Mutating a nanobody against a RidA family protein

The surface this nanobody covers is mostly helical, with small alanine and glycine residues flanked by acidic side chains and loop prolines. It belongs to a RidA family protein from Rhodobacterales. All structures and binding effects here are computed, not measured in a laboratory.

Target sequence: MAQSIHVPGLQHTPPIPNAARVGPLLESGGIVGVDPATRQVPEDLAGQCAQMFANMRAILAAAGAEPSQVVKLTVWMVPGAGKEALDAEWLAMWPDAAQRPARQTFDGALKAPVRIQCAFTAWGGVKPHPTKVAAV

Starting nanobody: EVQLVESGGGVVQPGGSLRLSCAASGSDFKPLLSAWYRQAPGKQRELVALIRSKDLYFSADSVKGRFTISRVNAKDTVYLQMNSLRPEDTALYYCYMVVKINKIYKAYWGQGTLVTVSS

Predicted structure:
């Protein structure tokens, strides 16, 4: 049976979890740049990218997972959007070229005001509680 | 609102060095991610380096080993140290910063500072 992962403030309107895990396989639902406190998205694309990656980190943490376990990131952007902000967040999360997940970016018919959305697939077990603080 | 002001650009010979500065000013903001981009004439804007924390930074392969990004939090200033400059480094260099202001993520660009590397 799948374990449902929920992050307070990121709940979807439909009755779906933020992610689900079966064994080592962790699959996220759609992740947008919604602010978990205000439930609003930033006005500009770059702000939405930053919040979307913050939300992805929160979902990974709630699942006991880390960015190093992500195998693929799928991204949808409004047509014609530049990738500068996406690439900055992407490189900040995966700075080592030899350890990046796959990425596929699509033009998407996203419902305004959302300008970017992502989903990830991750592989690996729940990480034990760390004995040292990682720099992030 | 936050303003980003770049400085330190100029003309330099190949093999030379420059240090770019990006000073951020505004009220009640928290810088989260800072980066330098560059755009040469007729080319797409490309990421050069980024920093999120002391232990989380990145430089593009084309400048790795030559360019170093750093941040001084007390001054809200990000630096790009550029060593061993080459003619292909000639570009307009832009500061980019993601901040949290009034609990909302927002990004800002500077106006750019020109670096010319010519013999």

Residues are numbered sequentially along each chain, with no antibody numbering scheme. Every mutation is in the binder, and each mutant is compared with the parent, the best design so far.

F58Y adds a hydroxyl to Phe58, a CDR2 residue lying against the target's Leu91 and Pro95. The mutant is predicted to bind on par with the parent, which stays. Tyrosine keeps both contacts, suggesting that the ring does the work.

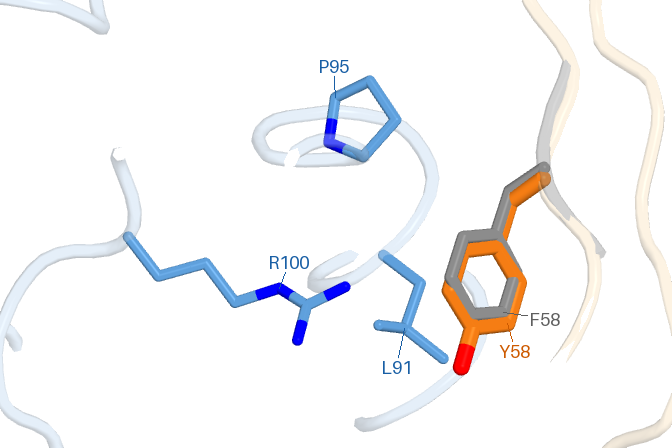
F58Y beside the target's Leu91, Pro95 and Arg100, with the old side chain gray, the new one orange and target residues blue. These views use one predicted model apiece and draw its polar contacts as dashes; some don't hold up in repeat predictions, and the text doesn't count them.

L33F, F58Y and K103S come together. Besides Phe58, they replace CDR1's Leu33, which rests on the target's Ala88, and CDR3's Lys103, which grazes the target's Asp35. The short version: much worse predicted binding, with no reliable placement on the target. Since F58Y alone is tolerated, suspicion falls on the other two.

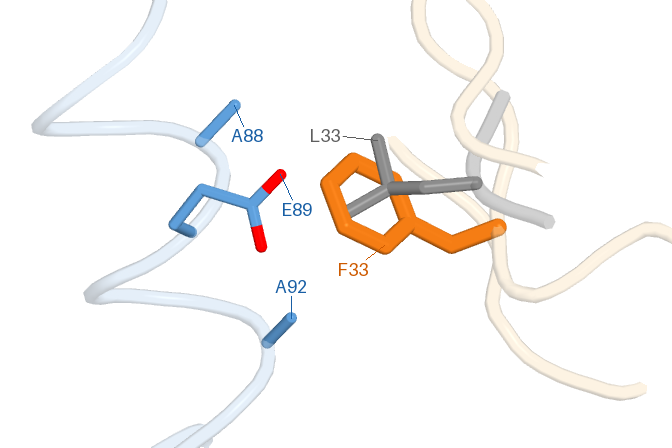
L33F near the target's Ala88, Glu89 and Ala92.

R52T, Y57S and A107S span CDR2 and CDR3. Arg52 forms a salt bridge with the target's Glu89, though it also sits near the like-charged target Arg57. The binder's Tyr57 brushes the target's Pro95, and Ala107 meets the target's Ala46. With these mutations, the binder likely ranks far below the parent, and its position becomes uncertain. Losing the salt bridge is one possible cause.

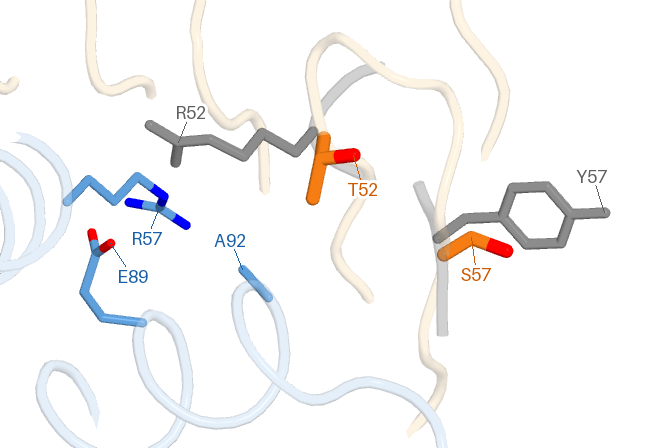
R52T and Y57S with the target's Arg57, Glu89 and Ala92.

A107K alone puts a long, charged side chain where a methyl group touches the target's Ala46. This is likely a much poorer binder than the parent. No convincing complex emerges, so contacts cannot explain the loss, though this spot may prefer something small.

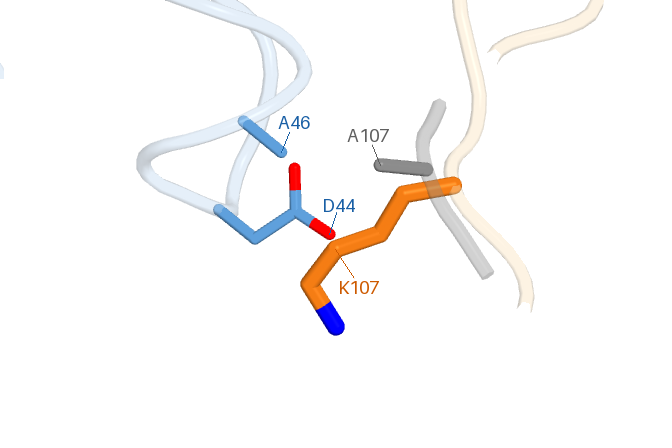
A107K beside the target's Asp44 and Ala46.

L33I, R52S and Y57W alter the residues facing the target's Ala88, Glu89 and Pro95, respectively. In short, predicted binding is far worse, and the nanobody finds no dependable orientation. Serine cannot replace arginine's charge, but the other mutations could matter as much.

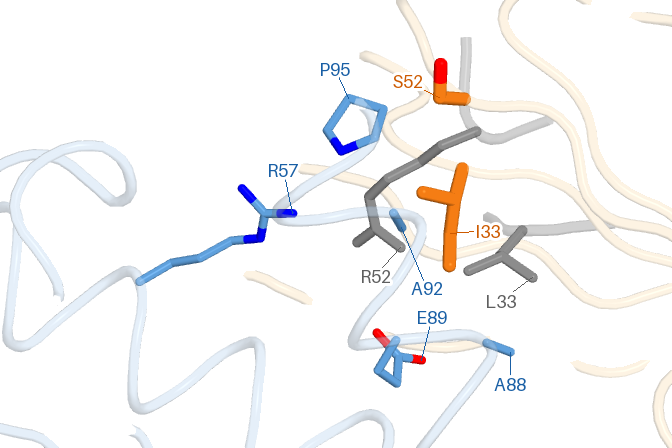
L33I and R52S with the target's Arg57, Ala88, Glu89 and Ala92.

R52Q and K103R neutralize the arginine paired with the target's Glu89 and swap the lysine near its Asp35 for another cation. The binder is expected to rank far below the parent, without a trustworthy binding geometry. Every replacement of Arg52 has fared badly, hinting that it matters, although none is tested alone.

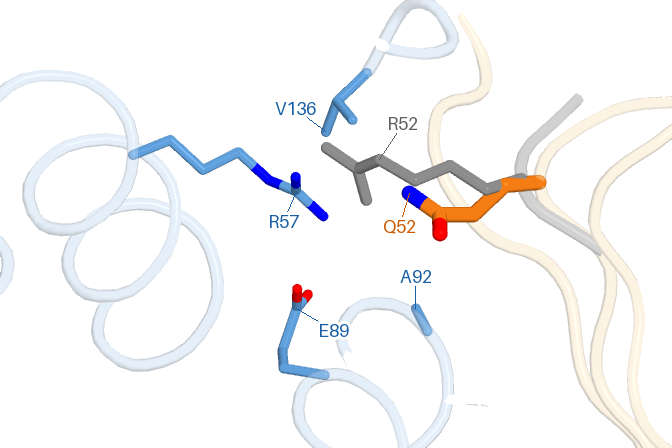
R52Q near the target's Arg57, Glu89 and Ala92.

L33P, S53I and I104L change the leucine on the target's Ala88, a CDR2 serine with no lasting contact, and the CDR3 isoleucine against the target's Pro42. The result is likely a much poorer binder, with no well-defined complex. Proline might distort CDR1, but its effect cannot be separated from the others.

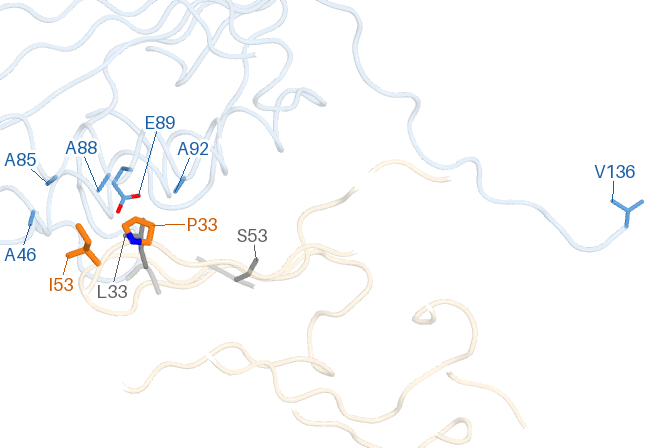
L33P and S53I with target residues including Ala85, Ala88, Glu89 and Ala92.

V98H replaces a CDR3 valine that only skims the target's Ala50 and Glu89. The short version: likely far worse binding. The model cannot place this mutant with confidence, perhaps because histidine needs more room than valine.

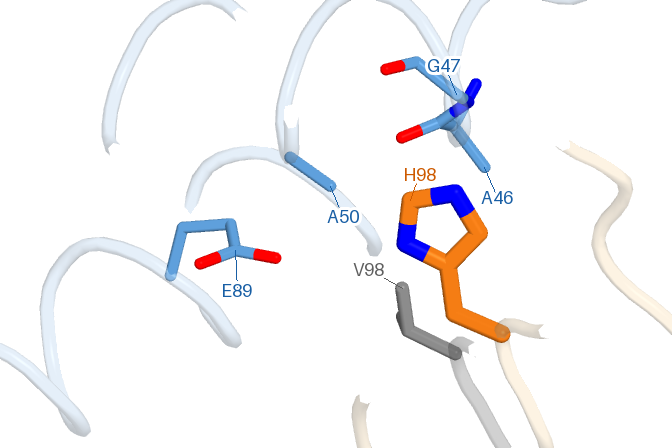
V98H facing the target's Ala46, Gly47, Ala50 and Glu89.

L56T, Y57K and F58Y rewrite a stretch of CDR2, where Leu56 lies on the target's Ala92, Tyr57 grazes its Pro95, and Phe58 covers its Leu91 and Pro95. With these, the binder likely ranks above the parent, and all three mutations carry forward. The new residues keep the same partners, while Leu33 gains contact with the target's Glu89. F58Y alone made little difference, which points toward positions 56 and 57, but the contacts offer no clear explanation.

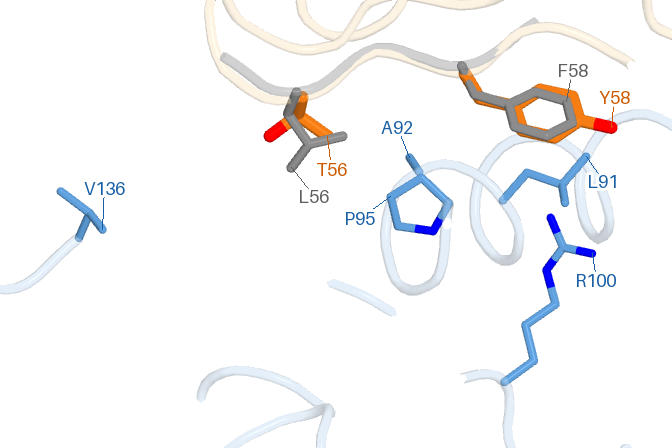
F58Y and L56T with the target's Leu91, Ala92, Pro95 and Arg100.

L32H changes a CDR1 leucine that has no consistent contact with the target. The mutant is likely a better binder and becomes the parent. His32 leans against the target's Glu89 and hydrogen-bonds to it. Elsewhere, framework Arg45 gains a salt bridge to the target's Glu84, and Ala107 a backbone hydrogen bond to the target's Asp44. Histidine can donate a hydrogen bond to a carboxylate, which leucine's side chain cannot, and this may help seat the whole nanobody.

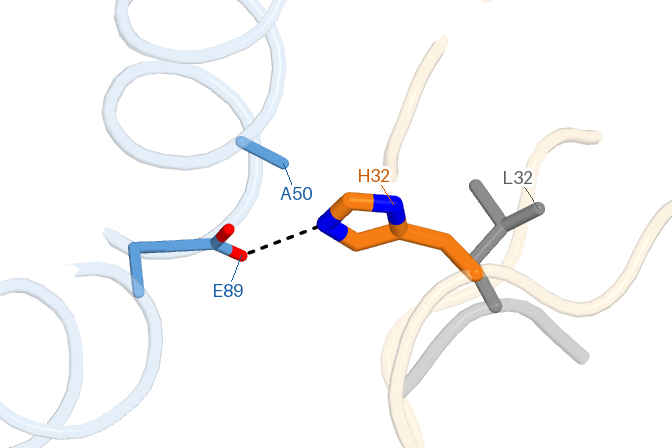
L32H near the target's Ala50 and Glu89.

Y96N, Y105K and A107K all fall in CDR3. Tyr96 lightly touches the target's Ala46, Ala85 and Ala88, Tyr105 lies across its Gly47, Ala50 and Gln51, and Ala107 bonds through the backbone to its Asp44. In brief, expect much worse binding.

Asn96 makes no stable contact. Lys105 keeps the target's Ala50 and hydrogen-bonds to its Gln51, but leaves its Gly47. Lys107 retains the backbone bond and reaches the target's Ala46, so lysine can fit here. Lys103 picks up the target's Thr38, yet His32 and Leu33 stop pressing against its Glu89, and Tyr58 slips off its Pro95. Flat rings probably suit this surface better, though A107K was also costly alone.

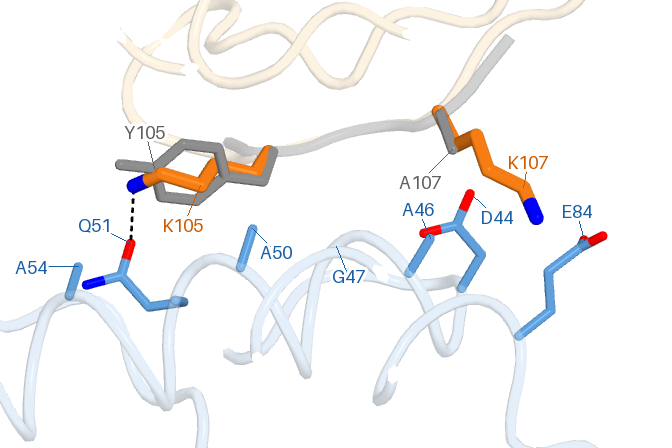
Y105K and A107K with the target's Asp44, Ala46, Gly47, Ala50 and Gln51.

V98L enlarges the valine at the edge of the target's Ala50 and Glu89. With it, the binder likely ranks far below the parent. Leucine nestles against the target's Ala46 and Ala50, but Leu33 loses the target's Glu89, and Arg45 loses its salt bridge to the target's Glu84. Taken with V98H, this suggests that extra bulk here disturbs the wider fit.

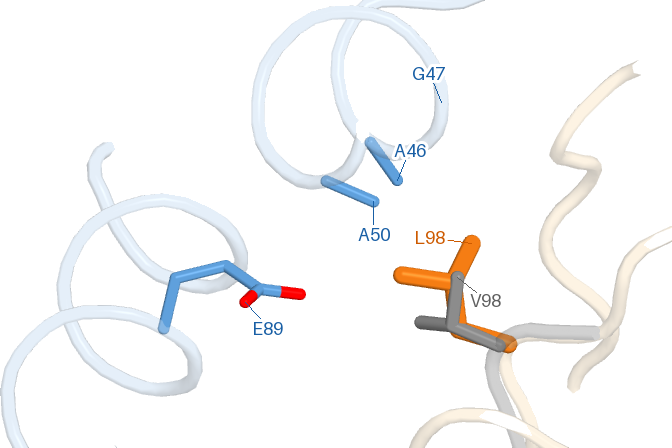
V98L facing the target's Ala46, Gly47, Ala50 and Glu89.

L33R and Y105H replace the leucine on the target's Ala88 and Glu89 and the tyrosine over its Gly47, Ala50 and Gln51. This is likely a far poorer binder, and its placement is unresolved. Both mutations give up nonpolar surface, a plausible cost against alanines, but neither is isolated.

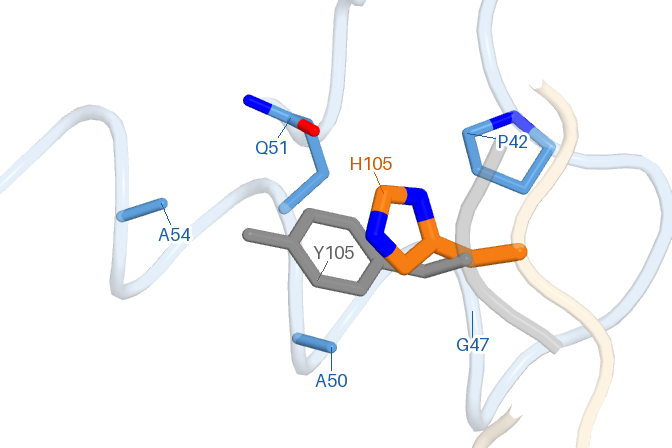
Y105H near the target's Pro42, Gly47, Ala50, Gln51 and Ala54.

S34M swaps a CDR1 serine that stays clear of the target. The short version: likely no change in binding, so the parent stands. Tyr58 loses the target's Pro95, but methionine makes no regular contact either, which probably explains the tolerance.

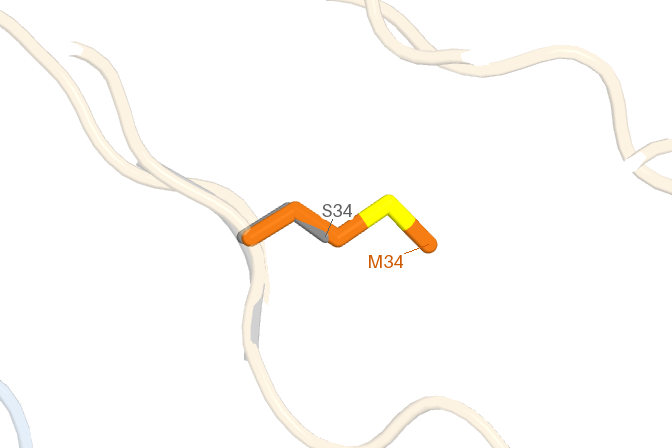
S34M, with no target residue close enough to draw.

K54D and Y58W reverse the charge of a CDR2 lysine without a steady target partner and enlarge the ring on the target's Leu91 and Pro95. With both, the binder likely ranks above the parent, and they are kept. Asp54 still has no partner, Trp58 holds both contacts, and Thr56 now meets the target's Pro95. The broader ring may cover this hydrophobic patch better, though the charge change could also contribute.

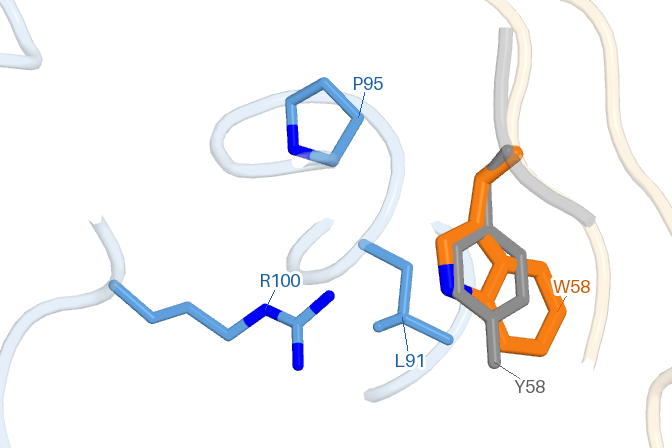
Y58W beside the target's Leu91, Pro95 and Arg100.

That mutant is the best overall, carrying L32H, K54D, L56T, Y57K and F58W relative to the start. It is predicted to bind far better than the starting nanobody, with a confidently modelled interface.

Final nanobody: EVQLVESGGGVVQPGGSLRLSCAASGSDFKPHLSAWYRQAPGKQRELVALIRSDDTKWSADSVKGRFTISRVNAKDTVYLQMNSLRPEDTALYYCYMVVKINKIYKAYWGQGTLVTVSS

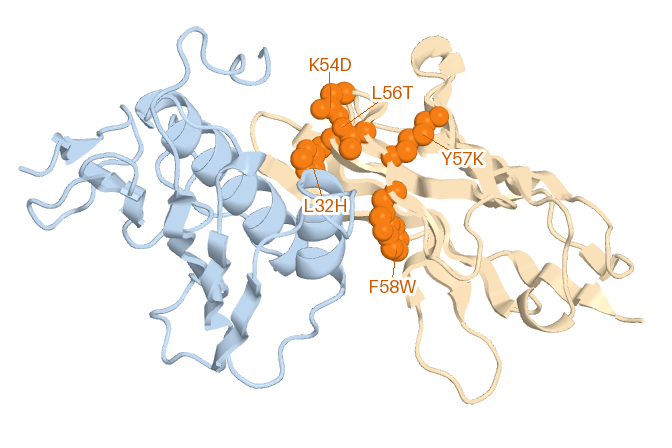
The final complex, with the target pale blue, the binder pale orange and side chains that differ from the start as orange spheres.

The predictions favor a binder that covers this target's nonpolar patches and pairs with the acids around them. That means an aromatic ring at binder position 58 over the target's Leu91 and Pro95, with Thr56 alongside, and leucines at 33 and 50 against its Ala88. In CDR3, they favor keeping Ile104 on the target's Pro42 and Tyr105 across its Gly47, Ala50 and Gln51.

The polar contacts to keep are His32 with the target's Glu89, framework Tyr37 and Arg45 with its Glu84, and the Ala107 backbone with its Asp44. Arg52 is safest left alone, although its salt bridge is absent from the final model. The changes to avoid are extra bulk at binder position 98, lysine at 107 and, less certainly because they were only tested in combination, replacements of Leu33 or Tyr105.